Client: My target is NADH-quinone oxidoreductase subunit C from Acidothermus cellulolyticus: MTEPVLRGLPSSPRPFGGYFDQVADTLAVAYPRLPDAIERTDVDRGELTFHVRREYLRELALVLRDDERLRFELLNSLSGVHYPTDVGRELHVVYELTSMTYRRHIRLEVAAPDADPHIPSVVDVWPTADFQERETWDMFGVIFDGHPALTRILMPDDWPGHPQRKDYPLGGIPVEYKGATVPPPDERRQYA

The starting design is an 84-residue minibinder: SDDNLELLLEIWEEILEDFAERAKTMSPEGKARLFRMLYHLLKNLTKEMVAFLEDEGAPEEDIEELLELFEEIIEALVKAVLEQ

Predicted starting complex, target first:
């Protein structure tokens, strides 16, 4: 057997700095399953990110929103990324959360495999997830379990494939940039 | 407090700037779909903001001000789309 397995990057060392240590400590108390839920915790360029195992996402989201010392009331942004080289974890979704009460910002990051691209919906936690989960399905093919109407929003309903994936066919040369892809004119149907 | 409204407006501004940048490379139909998404995103964000203000015990006048600002932004956006 020649398989040395590294399952992810290490967590950033403590102290994280600023309010980040308090957020992490409070979350650990408020959510006893946190050691099972978190793959790693990263601080990079002034941002705290919890890398969350998808099966714990919805429970964690509720705790982050509802705990009196956390109070992450707003989901500012939800966006997908496709990493074909992160085999078995190719689809990532990033959640940007704001606590209005405490004036804090954190990120969650969740991964799913291309072969099983399911992530629990958080639409019943934050209403802004509704249309951003639809965009992420439309662009990347992530299936948000429990979403009430997971249909396309940027591409036509009958569009084949998911244009912001890195493996999207060259026959329709996508313009890849943050959060959006516009297919070539010959693939967008002649606006009829 | 005005501090809460200022932070909420900053979040709106970031979203609007992102959508404006995304729209630059889109056809008229693509822009229409993008702006429908933007409308629903801002509407849902406003629901999150209202819930926050209600939980903080904010005066109804503050919630009404937020809703009026939302409607003004949406009205301006719709007008801009229709005039394209």
């Amino acid at each position: 057997m020649t398989e040395p397995v590294l399952r992810g990057l290490p967590s950033s060392p403590r102290p994280f700095g600023g309010y980040f240590d308090q957020v992490a400590d409070t979350l650990a108390v408020a959510y006893p399953r946190l050691p099972d839920a978190i793959e790693r915790t990263d601080v990079d360029r002034g941002e705290l990110t919890f890398h969350v195992r998808r099966e714990y996402l919805r429970e964690l989201a509720l705790v982050l929103r509802d705990d009196e010392r956390l109070r992450f009331e707003l989901l500012n942004s939800l966006s997908g990324v496709h990493y074909p080289t992160d085999v078995g974890r190719e689809l990532h979704v990033v959640y940007e959360l704001t606590s209005m009460t405490y004036r804090r910002h954190i990120r969650l990051e969740v991964a799913a495999p291309d072969a099983d691209p399911h992530i629990p919906s958080v639409v019943d936690v934050w209403p802004t997830a509704d249309f951003q989960e639809r965009e992420t399905w439309d662009m990347f093919g992530v299936i948000f379990d429990g979403h009430p109407a997971l249909t396309r929003i940027l591409m036509p309903d009958d569009w084949p494939g998911h244009p912001q994936r890195k493996d999207y066919p060259l026959g329709g040369i996508p313009v890849e940039y943050k959060g959006a892809t516009v297919p070539p004119p010959d693939e967008r149907r002649q606006y009829a | 407090s005005d501090d809460n409204l200022e932070l909420l407006l900053e979040i709106w501004e970031e979203i609007l700037e992102d959508f404006a940048e995304r729209a630059k490379t889109m056809s008229p139909e693509g822009k229409a779909r993008l702006f429908r998404m933007l409308y629903h995103l801002l509407k849902n964000l406003t629901k999150e903001m209202v819930a926050f203000l209600e939980d903080e015990g904010a005066p109804e006048e503050d919630i009404e001000e937020l809703l009026e600002l939302f409607e003004e932004i949406i009205e301006a956006l719709v007008k801009a789309v229709l005039e394209q």

Where does it sit?

Consultant: Its second helix lies across a largely hydrophobic stretch of the target, running from M100 and L74 past P127, T128 and F131 to I153 and L154. Its first helix reaches the target's charged R103 and E135. These complexes are computer models, and every binding outcome is a prediction drawn from them.

Client: I'll call the best design so far the baseline, and each step starts from it. Is R22W/L41Q/L45Y likely to harm binding?

Consultant: Yes, it is predicted to be very harmful. In the baseline, binder R22 forms a salt bridge with target E135, while binder L41 and L45 both rest against target T128. The variant has no reliable pose. Losing the charge and putting polar groups in place of both leucines could each contribute.

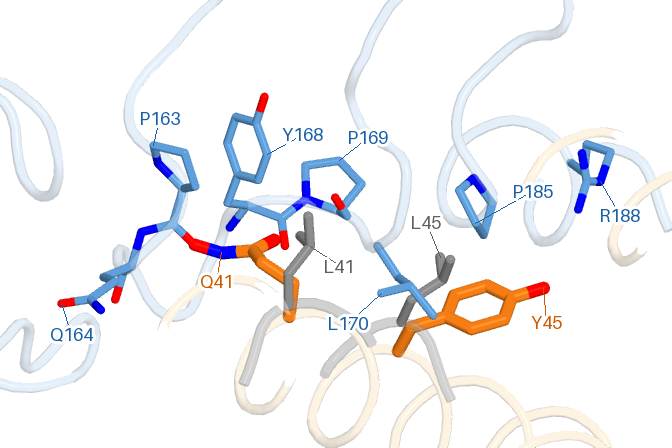
L41Q and L45Y near target P163, Y168 and L170, with the old binder laid onto the new pose; old side chains are gray, new ones orange and target residues blue. Dashes in these pictures mark polar contacts in a single prediction; only those that persist from model to model count as bonds in the text.

Client: Does L41S/K47Y/F52W make it bind better?

Consultant: No, predicted binding is far worse. Binder W52 adds hydrogen bonds to target E73 and T101, but the small S41 only grazes the target's T128 and Q132, which leucine covers. Binder position 47 has no lasting contact either way. Lost packing at 41 is a plausible cause, though it isn't isolated.

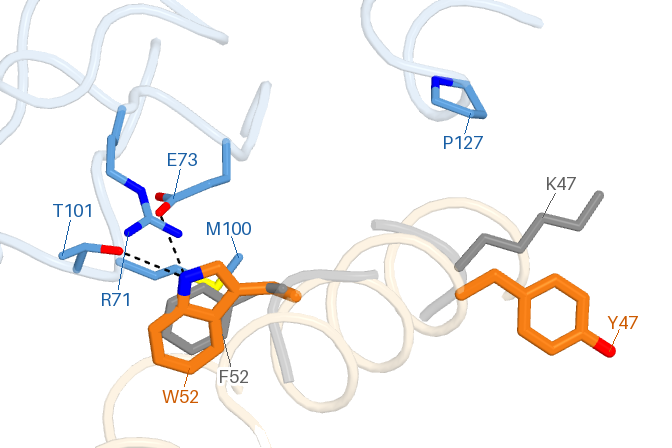
F52W and K47Y with target E73, M100, T101 and P127.

Client: Summarise the consequence of L8V/D55E/E65L.

Consultant: Greatly reduced binding in the model. The shorter binder V8 scarcely reaches target M100, and E55 keeps its charge but loses the salt bridge to target R71. Binder position 65, on the third helix, is outside the interface. Thinner hydrophobic cover on target M100 may be part of the cost.

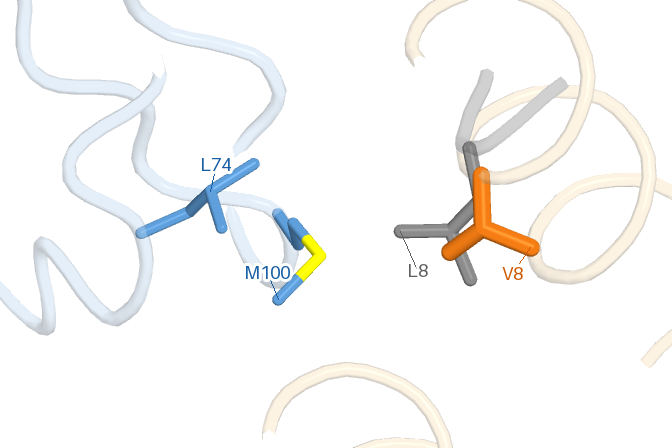
L8V with target L74 and M100.

Client: Is the D18E/M37H/N44D version a better binder than the baseline?

Consultant: No, they're predicted to be on par, so the baseline stays. Binder H37 gains a hydrogen bond to target E135. Binder D44 loses asparagine's hydrogen bond to the backbone of target P127 and brings a negative charge near target D130. These effects may cancel, while binder position 18 stays out of contact.

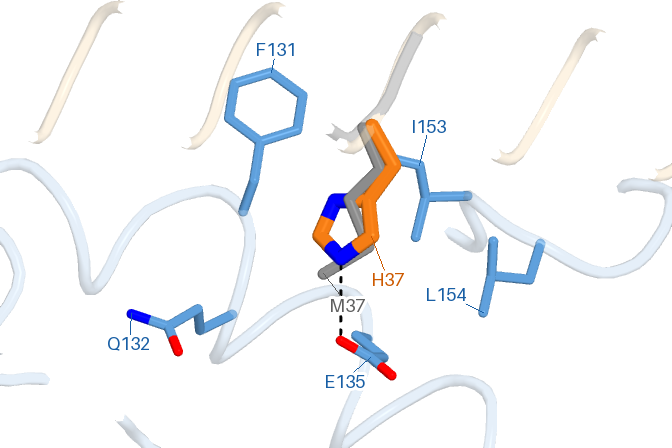
M37H with target F131, Q132, E135, I153 and L154.

Client: Is binding lower or higher after S1D/D3E/E29A?

Consultant: Lower, by prediction. Binder E3 gains a salt bridge and a backbone hydrogen bond to target R103, which aspartate only brushes. Binder positions 1 and 29 hold no stable contact before or after. The contacts don't explain this loss.

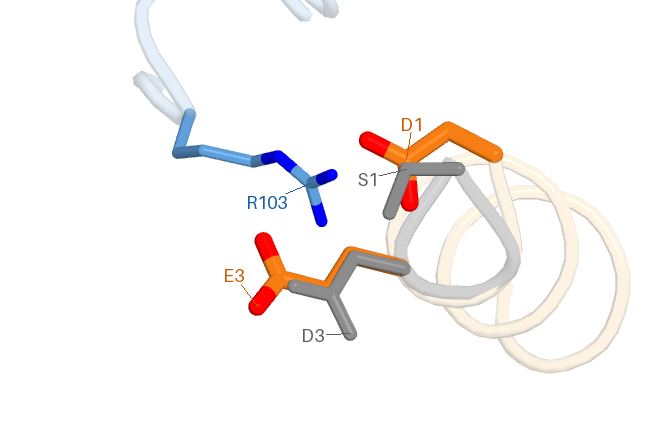
D3E and S1D with target R103.

Client: Identify the impact of R22K/E29V/H40M on binding strength.

Consultant: Computed strength decreases. Binder K22 still pairs with target E135, M40 lies against target F131 as histidine does, and V29 stays clear. Elsewhere, binder R33 stops packing against target L154 and binder R36 comes near the like-charged target R134, but no single cause stands out.

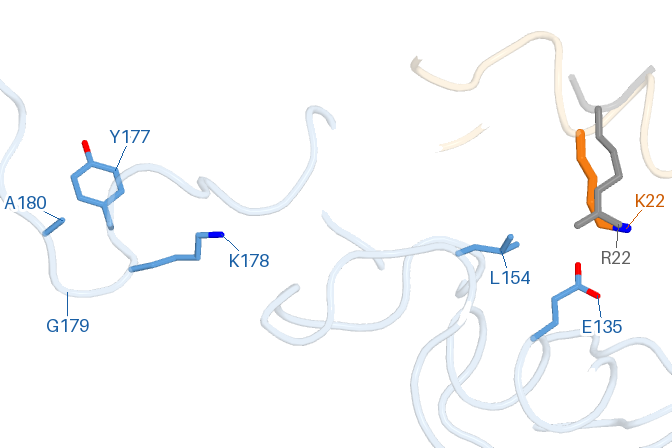
R22K with target E135, L154 and Y177.

Client: Is S27Q/L34I/M49F likely to be harmful?

Consultant: No, it is predicted to be neutral, and it isn't kept. Binder Q27, in a loop, reaches target A180, I34 preserves the contact with target L154, and F49 meets target M100, whereas methionine only skims target L74. Extra contacts need not improve a design.

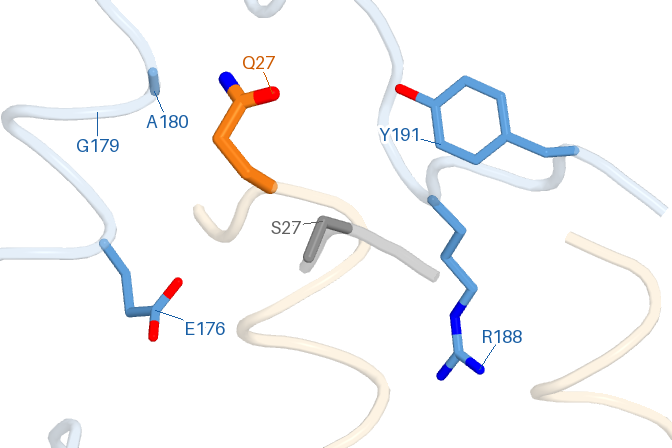
S27Q with target E176, G179 and A180.

Client: Does N4I/T25V/R33E improve binding?

Consultant: No, modelled binding is much worse. Binder I4 cannot make asparagine's side-chain hydrogen bond to target R103. The charge reversal at binder 33 trades packing against target L154 for a salt bridge with target R134, but also approaches the acidic target E176. Binder V25 makes no steady contact. The whole pose shifts, so blame is hard to assign.

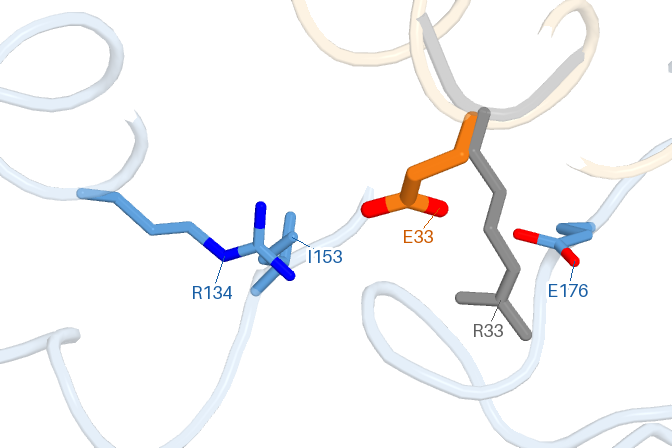
R33E with target R134, I153 and E176, the old binder laid onto the new pose.

Client: What is the binding consequence of S27W/M37K/E48W?

Consultant: Sharply reduced predicted binding. Binder E48 hydrogen-bonds to the backbone of target L75 and T128 and to the T128 side chain. Tryptophan makes none of these bonds, probably a major loss. In the shifted pose, binder W27 touches target Y177, and binder K37 pairs with target E135 while binder R22 loses that bridge.

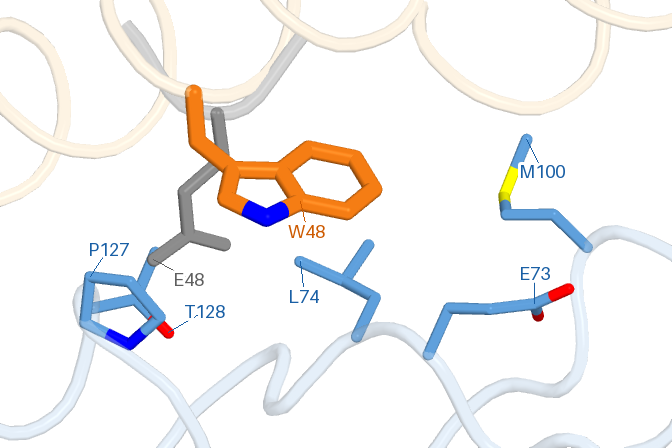
E48W with target E73, L74, P127 and T128, the old binder laid onto the new pose.

Client: Is R22N/N44V/E48Y a better binder than the baseline?

Consultant: No, it is expected to be far poorer. The mutations remove the binder side chains that bond to target E135, P127, L75 and T128. No dependable pose emerges, so I can only infer that those polar contacts help position the binder.

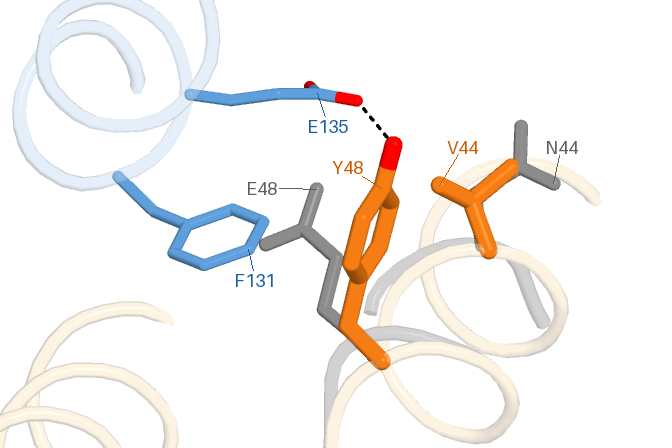
E48Y and N44V with target F131 and E135, the old binder laid onto the new pose.

Client: Is binding lower or higher with F52I alone?

Consultant: Much lower, the model predicts. Binder F52 lies against target E73 and M100, and with isoleucine the binder has no convincing placement. As a single mutation, this suggests that being hydrophobic is not enough here: the site probably needs the reach and flat face of a ring.

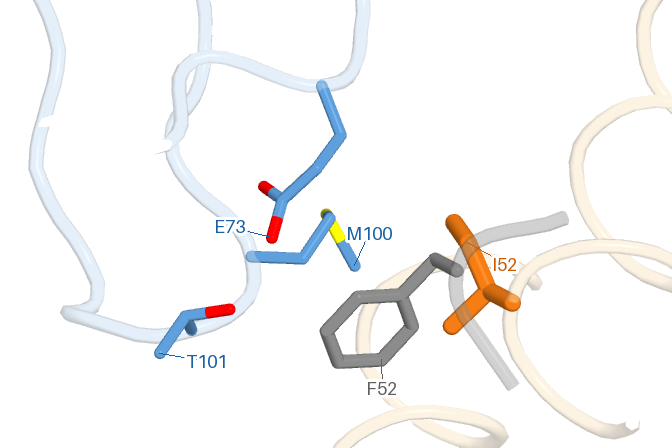
F52I with target E73, M100 and T101.

Client: What impact does E29L/N44F/E48V have on binding strength?

Consultant: Predicted strength falls steeply. Binder position 29 has no steady contact to lose, but N44 and E48 both hydrogen-bond to target backbone, which phenylalanine and valine side chains cannot do. Covering backbone groups without a polar partner is costly, which may be why no trustworthy pose appears.

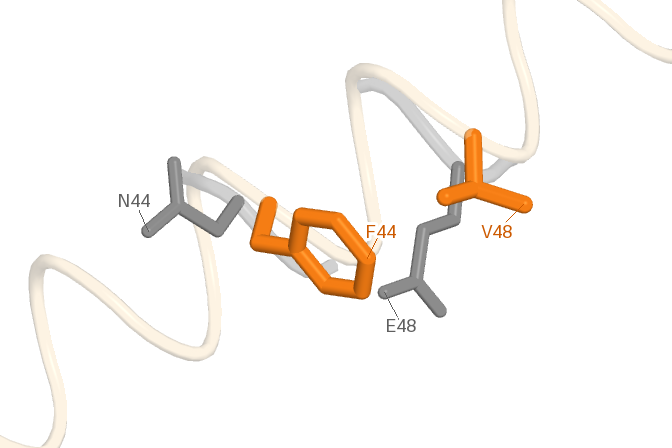
E48V and N44F, with the old binder laid onto the new pose.

Client: Is T25W/H40T/F52Y likely to hurt?

Consultant: Yes, severely, according to the prediction. Binder T25 is off the interface, H40 leans on target F131, and F52 on target E73 and M100. The variant's placement is too uncertain to read new contacts, so this step alone cannot single out a mutation.

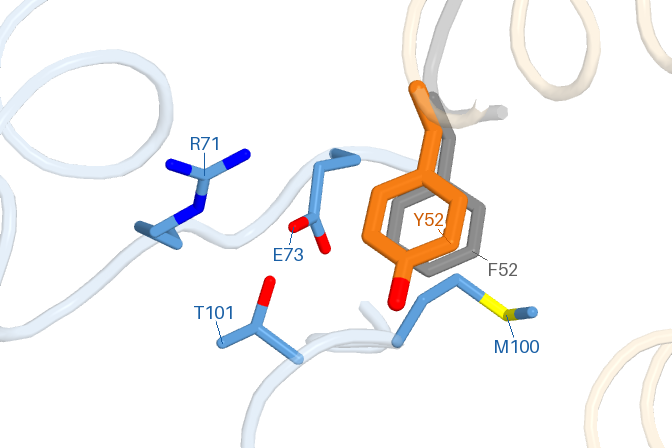
F52Y with target R71, E73, M100 and T101.

Client: Does D3E/D55A/E56Q make it bind better?

Consultant: Yes, predicted binding rises slightly, and this becomes the baseline. Binder E3 gains a backbone hydrogen bond to target R103, A55 gives up the salt bridge to target R71, and position 56 still just brushes target T101. Removing two acids near target E73 might help. D3E also appears in an earlier losing variant, so I can't credit it alone.

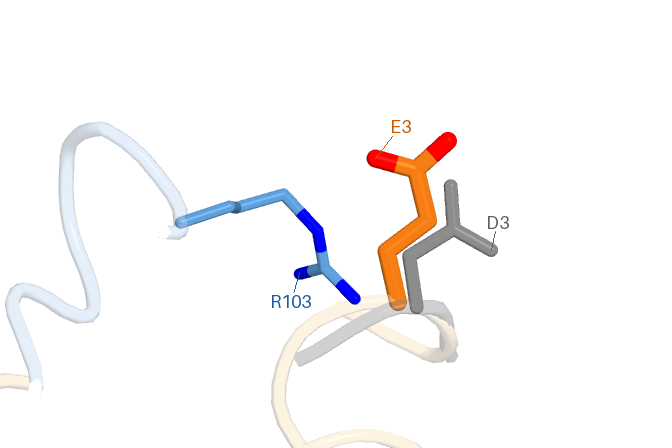
D3E with target R103.

Client: Summarise what G30M/M37F/F52Y does to binding.

Consultant: Slightly enhanced binding in the model, and all three carry forward. Binder M30 reaches target L154, which glycine does not. Binder F37 keeps methionine's contacts with target F131, Q132, E135 and I153, and its ring may suit that partly aromatic patch. Binder Y52 retains phenylalanine's contacts, so tyrosine is tolerated here, hinting that the earlier failure involves T25W or H40T.

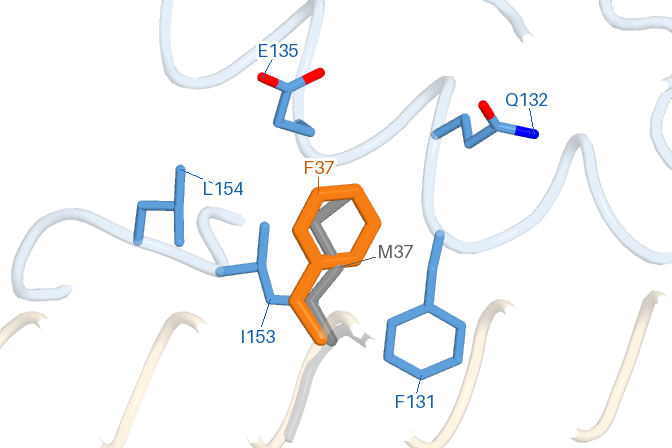
M37F with target F131, Q132, E135, I153 and L154.

Client: Is the L9K/F37Y/H40N version better than this baseline?

Consultant: No, they're computed to be about equal, and the baseline holds. Binder Y37 adds a hydrogen bond to target E135, N40 still meets target F131, and position 9 stays out of contact. As with histidine at 37, the added bond comes with no net gain, perhaps because both partners must shed water to form it.

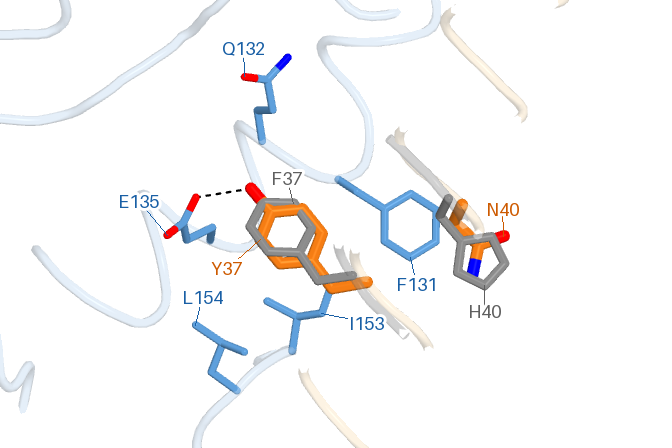
F37Y and H40N with target F131, Q132 and E135.

Client: Is binding lower or higher after N4D?

Consultant: Higher in the prediction, making this the new baseline. Binder N4, which by now rests against target M100, becomes an aspartate that forms a salt bridge with target R103. The side chains are nearly the same size and nothing else is mutated, so complementary charge is the likely reason.

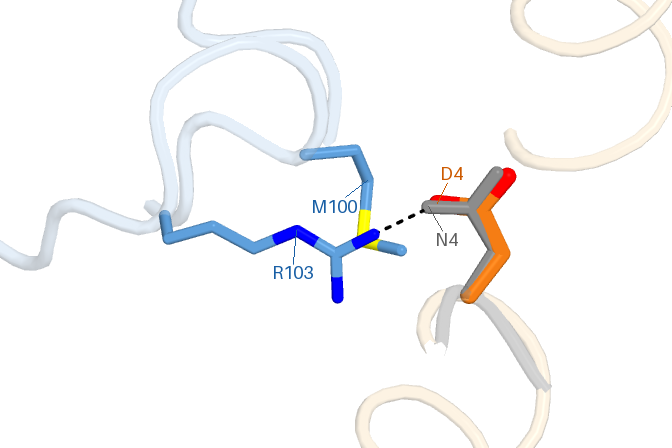
N4D with target M100 and R103.

Client: Identify the impact of F37M/L41T/M49I.

Consultant: Expected binding strength decreases, so these are dropped. Binder M37 touches the same residues as phenylalanine, but T41 hardly reaches target T128 and Q132, and I49 leaves target M100 and only grazes target L74. Both beta-branched replacements probably fill their spaces less well.

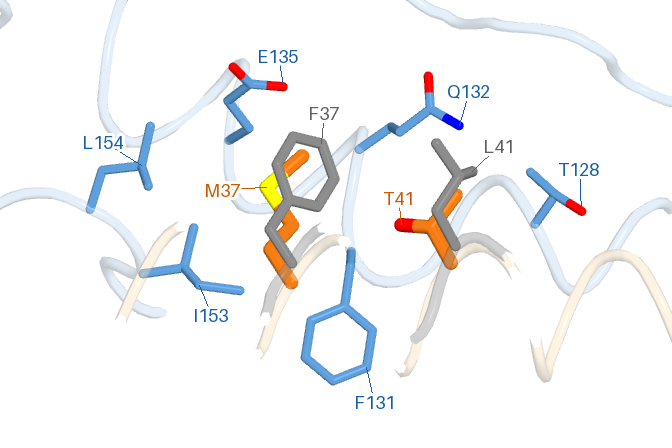
F37M and L41T with target T128, F131, Q132 and E135.

Client: Which design comes out best overall?

Consultant: The one carrying D3E/N4D/G30M/M37F/F52Y/D55A/E56Q, with a confidently modelled interface and far better predicted binding than the start: SDEDLELLLEIWEEILEDFAERAKTMSPEMKARLFRFLYHLLKNLTKEMVAYLEAQGAPEEDIEELLELFEEIIEALVKAVLEQ

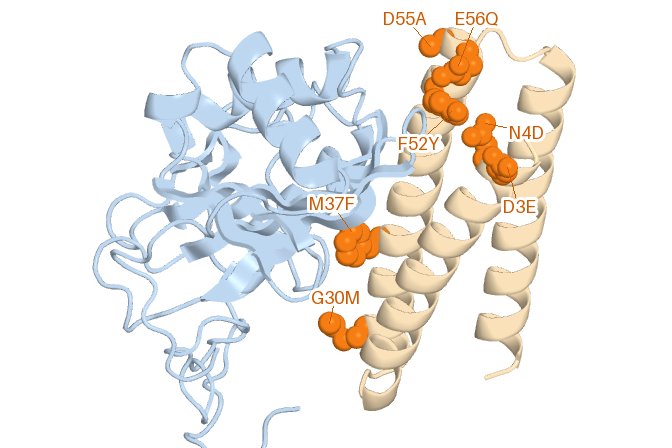
The whole final complex, with the target pale blue, the binder pale orange and side chains that differ from the start as orange spheres.

Client: What does this target want from a binder?

Consultant: The predictions favor a polar anchor surrounded by close packing. Binder E48 and N44 supply hydrogen bonds around target L75, P127 and T128, with binder L41 and L45 packed alongside, though the evidence for these comes from combined mutations. Single mutations give firmer support to an aromatic ring at binder 52, against target E73 and M100, and an aspartate at binder 4, facing target R103.

They also favor keeping binder R22 opposite target E135, and hydrophobic side chains at binder 30, 34 and 37 over target F131, I153 and L154. The salt bridge from binder 55 appears dispensable. They disfavor isoleucine at binder 52, and variants that put small or polar residues at 41, replace the glutamate at 48 or reverse the charge at 33.